The target was a recombinase family protein from Eubacteriales.

Target sequence: MHQEPKAWIYCRIDAPEDVQGMLKVQRKQLMDYAEQMGFQLKGSSTDLAAGNSDVLPGWEYFLKTAPLQQVEVLLVHNLSQIHRDTCQALRILEQLQKMGIAVYSPLEGKLKFGFQRIIGRMEGIQ

Starting nanobody, numbered sequentially along the chain: QVQLVETGGGLVQPGGSLRLSCTASGFIDDLDNVTWYRQAPGKQRELVAVISLSDGDANYTDSVRGRFTISRDNTKNMVYLQMNSLKPEDTAVYYCNVNGQGSWGQGTQVTVSS

Predicted complex (target, then binder):
Amino acid sequence: MHQEPKAWIYCRIDAPEDVQGMLKVQRKQLMDYAEQMGFQLKGSSTDLAAGNSDVLPGWEYFLKTAPLQQVEVLLVHNLSQIHRDTCQALRILEQLQKMGIAVYSPLEGKLKFGFQRIIGRMEGIQ
Amino acid sequence: QVQLVETGGGLVQPGGSLRLSCTASGFIDDLDNVTWYRQAPGKQRELVAVISLSDGDANYTDSVRGRFTISRDNTKNMVYLQMNSLKPEDTAVYYCNVNGQGSWGQGTQVTVSS
């Protein structure tokens, strides 16, 4: 019997603290999307990306545990949650696809490596 | 942040068993994972086992698969690591953590020796 795709939720904000509850809002939206898509949630992680921090413990935990937990899907609010630089975000997307992890956003649908690069050239995709 | 306390370590002979407990001092979210790590003297802390609190699904590194069992109680405030067929190589301080983030506890020493 084939099981529902196993999914992970990743949320991030560019602030040292989440005083407005934005991580909870993002998480709720991604949980609702997972239910709509029929994904089985395996876990979630979050990061507060203060301006001088290159360390994203929630992202690193996801990367360490995703293969062990057989995660097939990563849910993010949009591409910029992966990396602020579009070129680096697309490179990371390619790496996740090689690991067997598809990335979805409620705003953008399934994120694809080649499609995003072509659109970004003329349409201002960032 | 949830604080976790590890208990249940001790001295045991090779082939023996121990059950470690990880007790939460606060709320653990249903989407959280609880992970057991261990650190032997002079080595890096390494992942041992993970349990997804949403469905209780457990996963293990190859070095412990078939010998260790991670589980949770119904309240999700307690996570256990049942360690069977212990080997001298399992000697380490064992830690539990939520999503591998936050502060690490003091851990619980497991020593496997004749």

All structures and binding changes here were computed, not measured.

The first variant was p.Leu31Phe + p.Asn33Ser + p.Ser52Asn + p.Asn59Lys. The binder's Leu31 had packed against target Arg27, Met31, Leu41 and Ser44, and its Asn33 against Trp8 and Tyr61. Its Asn33 and Ser52 hydrogen-bonded to the target's Lys42 backbone, and its Asn59 to Gln70. Compared with the start, the computed effect on binding was strongly negative. No reliable pose emerged, so no single edit could be blamed.

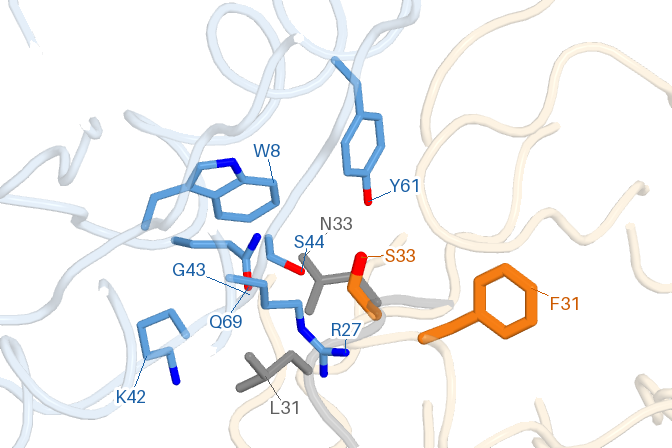
p.Leu31Phe + p.Asn33Ser overlaid near target Trp8, Arg27 and Tyr61, with old side chains gray, new ones orange and target residues blue. Dashes in these pictures mark polar contacts in a single prediction; a bond that most other predictions lack is treated as absent in the text.

The starting sequence remained the working design for p.Leu31Phe + p.Asn33Asp + p.Ser52Phe + p.Gln101Gly. This revisited three positions and removed a CDR3 glutamine that bonded to the target's Thr46 backbone. The variant was predicted to perform far worse. Its placement was uncertain, leaving the cause open.

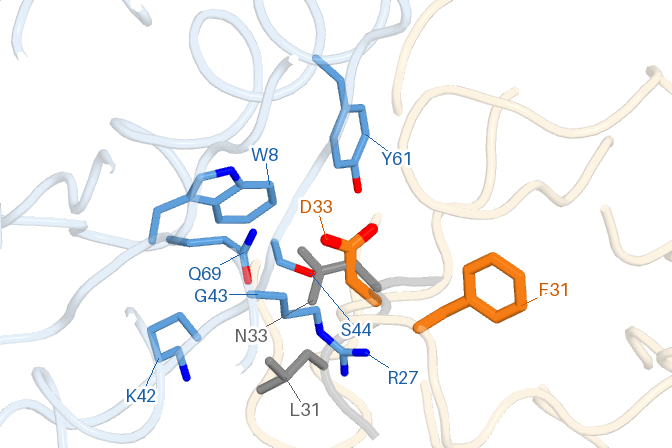
p.Asn33Asp + p.Leu31Phe overlaid near target Trp8, Arg27 and Lys42.

Next came p.Asn33Phe + p.Asp57Tyr, replacing the binder's hydrogen bond to target Gln69 and a salt bridge to Lys42, respectively. Predicted affinity worsened sharply. No dependable complex resulted, perhaps because neither ring could reproduce those polar contacts.

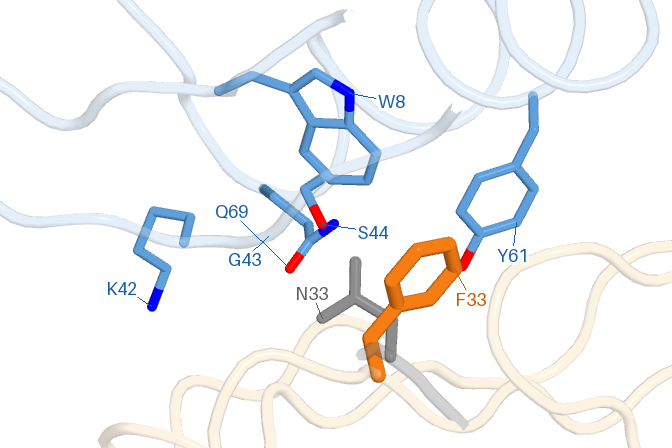
p.Asn33Phe overlaid near target Trp8, Tyr61 and Gln69.

In p.Ser52Asp + p.Gly100Glu, acids replaced the serine bonded to the target's Lys42 backbone and a glycine grazing target Tyr61. Introducing them greatly impaired modelled binding. The pose was unresolved, but another acid beside the binder's Asp55 and Asp57 may have crowded like charges.

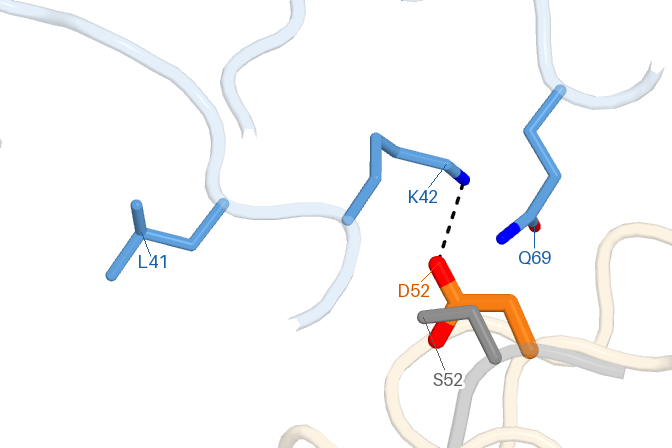
p.Ser52Asp near target Leu41, Lys42 and Gln69.

The edits p.Leu31Lys + p.Asp55Ser altered the leucine lying against target Arg27 and Met31, and an aspartate bound to target Gln40 and Lys42. The computed result was strongly negative for binding. With no trustworthy pose, repulsion from Arg27 and a missing salt bridge were only plausible explanations.

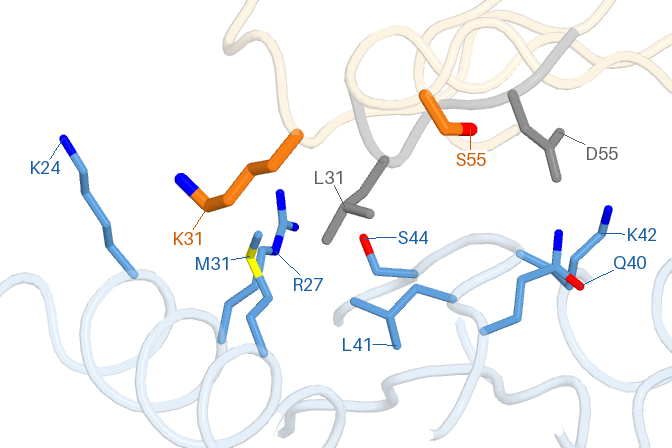
p.Leu31Lys + p.Asp55Ser near target Arg27, Met31 and Lys42.

The variant p.Leu31Phe + p.Asn33Tyr + p.Ser52Ala + p.Gln101Glu changed residues that had all hydrogen-bonded to target backbone, at Ser44, Lys42 or Thr46. It was predicted to fare much worse than the working design. It found no clear position, though tyrosine and alanine probably forfeited the bonds to target Lys42.

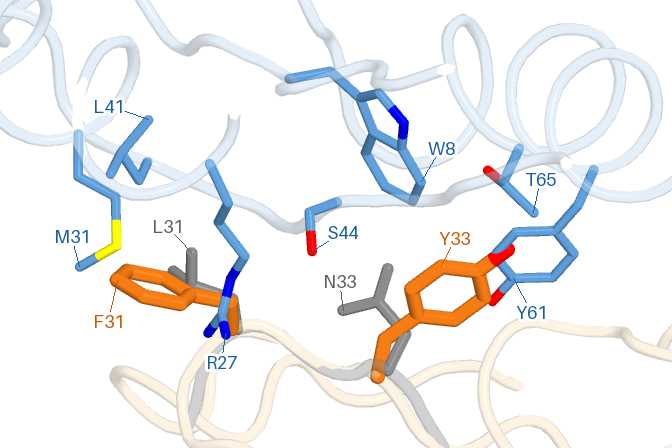
p.Asn33Tyr + p.Leu31Phe overlaid near target Trp8, Met31 and Tyr61.

With p.Asp29Glu + p.Asn33Asp + p.Ser52His + p.Asp57Trp, the edits reached the salt bridge to target Arg27 and three partners of target Lys42. Expected affinity fell steeply. No convincing arrangement appeared, and disturbing so much around one lysine may have been costly.

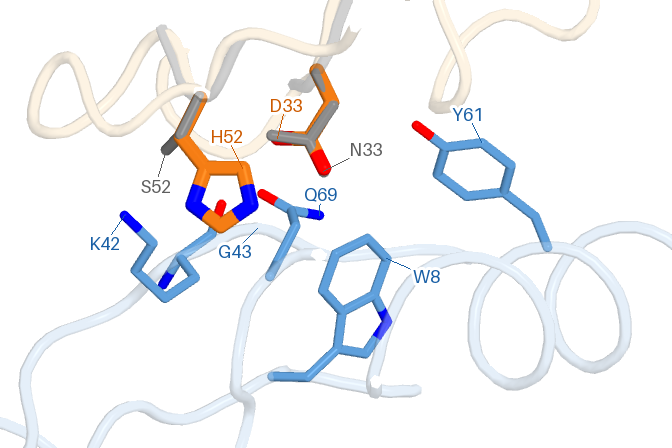
p.Asn33Asp + p.Ser52His overlaid near target Lys42 and Gln69.

Then p.Asp29Tyr + p.Asn33Tyr + p.Asp57Gln + p.Gly100Leu replaced acids paired with target Arg27 and Lys42, plus two neighbours of target Tyr61. These edits severely impaired predicted binding. The pose was indeterminate, but neutral replacements could not have kept either salt bridge.

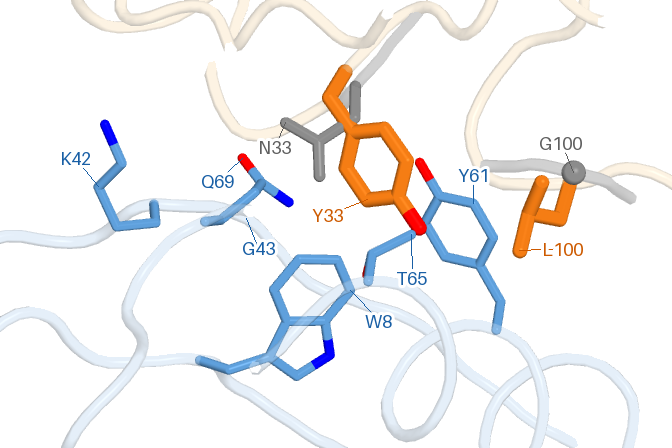
p.Asn33Tyr + p.Gly100Leu overlaid near target Trp8, Tyr61 and Thr65.

In p.Ser52Phe + p.Gly102Asp, the serine had bonded to the target's Lys42 backbone, while the glycine had no lasting contact. The computed effect was positive for binding, and this became the working design. The binder's Phe52 lay across target Leu41, Lys42 and Gly43, while its Asp102 made no steady contact. Its Asn59 gained hydrogen bonds, although its Asn33 and Thr35 lost contacts with target Tyr61. The ring's broader packing was the likelier benefit, but it was not tested alone.

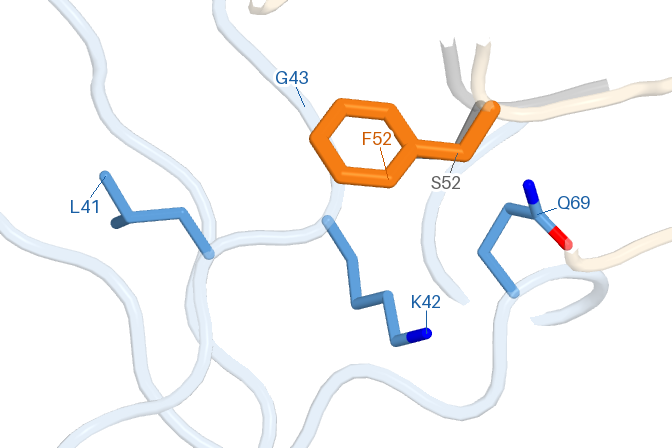
p.Ser52Phe near target Leu41, Lys42 and Gly43.

Onto that went p.Leu31Trp + p.Asp32Trp + p.Val34Leu + p.Gln101Gly. Of the old residues, only Leu31 now held the target steadily, at Arg27, Met31, Leu41 and Ser44. The variant was predicted to perform better, and all four edits were carried forward. The binder's Trp31 packed against target Met31 and Leu41 and kept the backbone bond to Ser44, while the other new residues only brushed the surface. Binder Asn33 gained packing with target Trp8 and Thr65, and binder Thr35 recovered its bond to Tyr61, although binder Asn99 lost one to Ser44. Together, the edits may have seated CDR1 more snugly.

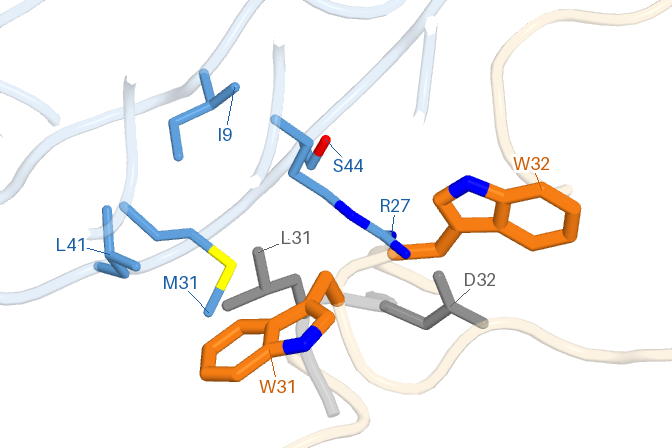
p.Leu31Trp + p.Asp32Trp near target Met31, Leu41 and Ser44.

The pair p.Phe52Tyr + p.Asp57Trp changed the ring covering target Lys42 and an acid paired with that lysine. Predicted affinity dropped far below the working design's. No credible pose remained, and the added hydroxyl could not be judged apart from the lost charge.

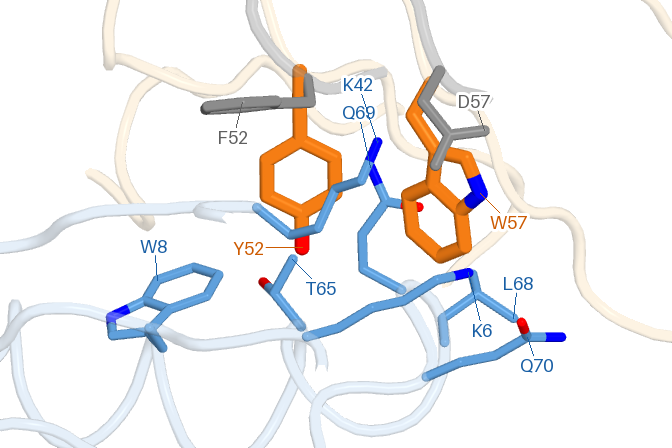
p.Phe52Tyr + p.Asp57Trp overlaid near target Lys42 and Gln69.

In CDR3, p.Asn97Ser + p.Val98Ala shortened an asparagine whose backbone bonded to target Tyr61 and a valine that skimmed it. The edits impaired modelled binding. Neither new residue kept steady contact, and the binder shifted. Its Trp31 gained packing but lost the backbone bond to target Ser44, and its Asp29 parted from target Arg27. The larger side chains may have supported the original seating.

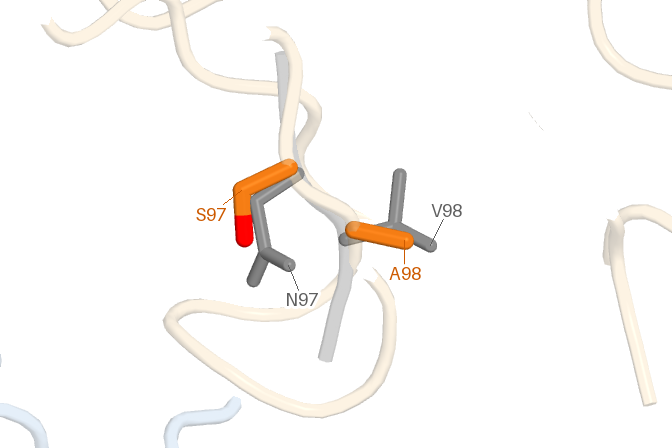
p.Asn97Ser + p.Val98Ala, with the earlier binder laid onto the new pose.

The working design next received p.Trp32Asp + p.Thr35Arg + p.Gly100Lys + p.Gly101Met. Its Thr35 had bonded to target Tyr61 and packed against Tyr61 and Thr65, whereas the others made glancing contacts. The computed outcome was heavily negative for binding. The complex was poorly defined, possibly because arginine was too long for the threonine's niche.

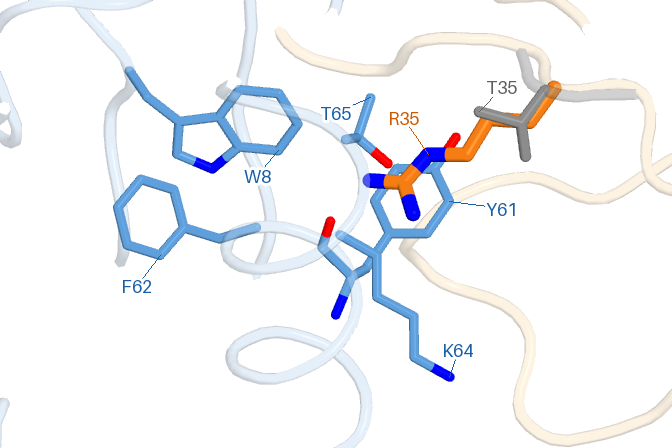
p.Thr35Arg overlaid near target Tyr61, Lys64 and Thr65.

The variant p.Thr35Asp + p.Asp55Ser changed that same threonine and an acid paired with target Lys42. It was predicted to perform far worse. The binder's Asp35 still engaged target Tyr61 but no longer packed against Thr65, and its Ser55 had no stable partner. Losing the salt bridge or placing charge against the target helix could each have contributed.

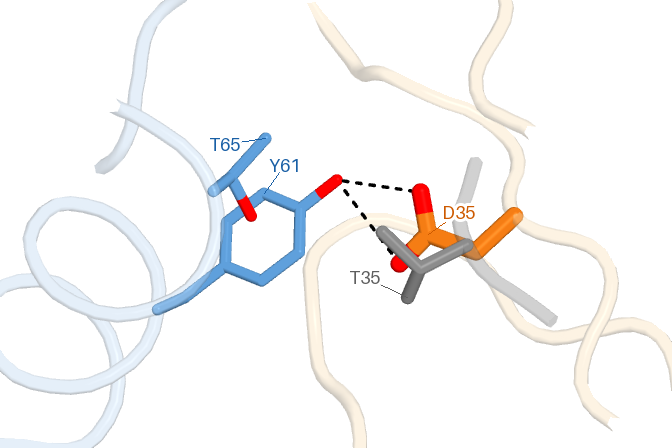
p.Thr35Asp near target Tyr61 and Thr65.

In p.Asp57Pro + p.Val98Phe, the aspartate had paired with target Lys42 and bonded through its backbone to target Gln69, while the valine lightly touched target Tyr61. Expected affinity declined steeply. No firm pose was found. Proline lacks both charge and a backbone NH, so it may have broken both links.

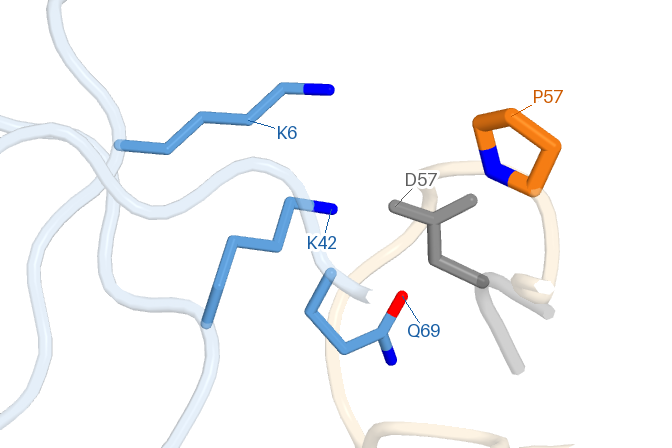
p.Asp57Pro overlaid near target Lys42 and Gln69.

The edits p.Asp55Glu + p.Gly100Asp lengthened a partner of target Lys42 and replaced a glycine skirting target Pro57 and Tyr61. They greatly weakened predicted binding. The binder's Glu55 made no lasting contact, its Asp100 only grazed target Pro57, and its Asn97 lost the bond to target Tyr61. The salt bridge apparently depended on geometry as well as charge, though either edit could have caused the decline.

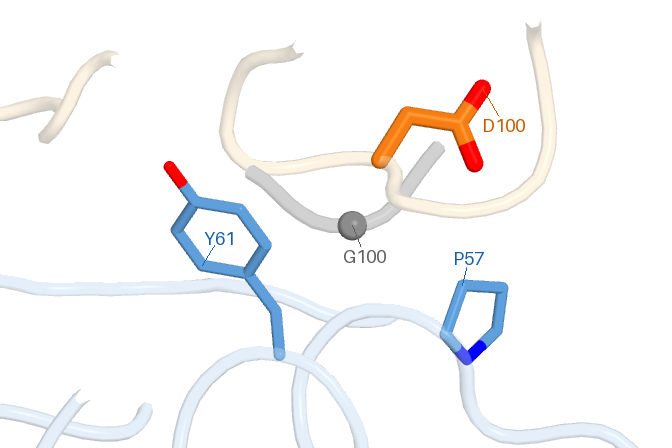
p.Gly100Asp near target Pro57 and Tyr61.

In p.Asp29Glu + p.Leu34Phe + p.Val50Phe + p.Asn99Ser, the old residues had respectively paired with target Arg27, brushed Tyr61, packed against Thr65, Leu68 and Gln69, and bonded to Thr46. The computed effect on binding was strongly negative. Without a reliable pose, crowding by the rings and lost hydrogen bonds remained conjectures.

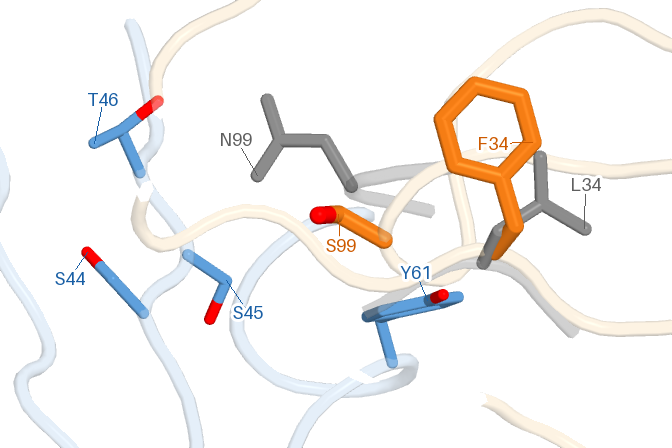
p.Asn99Ser + p.Leu34Phe overlaid near target Ser45, Thr46 and Tyr61.

The best design overall therefore carried p.Leu31Trp + p.Asp32Trp + p.Val34Leu + p.Ser52Phe + p.Gln101Gly + p.Gly102Asp. It was predicted to bind far better than the start, with moderate confidence in its interface.

Final sequence: QVQLVETGGGLVQPGGSLRLSCTASGFIDDWWNLTWYRQAPGKQRELVAVIFLSDGDANYTDSVRGRFTISRDNTKNMVYLQMNSLKPEDTAVYYCNVNGGDSWGQGTQVTVSS

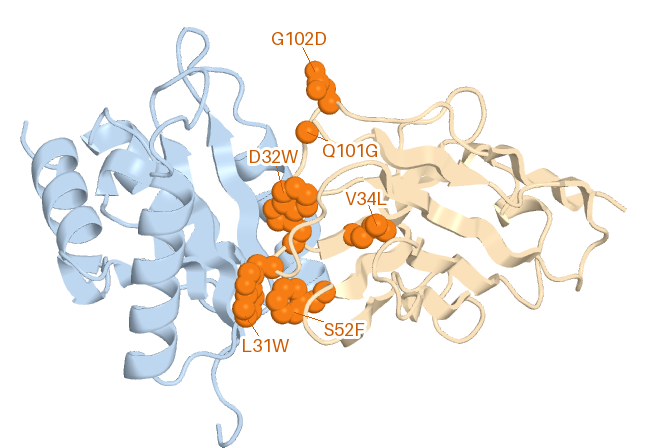
The final complex, with the target pale blue, the binder pale orange and changed side chains as orange spheres.

For this target, the predictions favored aromatic packing alongside short polar side chains. Along the target's stretch from Leu41 to Thr46, the binder's Trp31 and Phe52 supplied broad surfaces, while its Trp31 backbone, Asn33 and Asn99 supplied hydrogen bonds. Against the target helix bearing Tyr61, Thr65 and Leu68, the favored arrangement kept compact Thr35 and Val50 on the binder, supported by its Leu47, Asn59 and Asn97. Binder aspartates at 29, 55 and 57 met the positive charges of target Arg27 and Lys42.

The predictions argued against replacing those aspartates or the binder's Asn33, putting charge at its positions 35 or 100, or shortening its residues 97 and 98 together. Every variant combined edits, so these preferences were inferences about combinations. Phenylalanine at binder position 52, for example, appeared in both a much poorer variant and an improved one, suggesting that added packing helped only while enough surrounding contacts survived.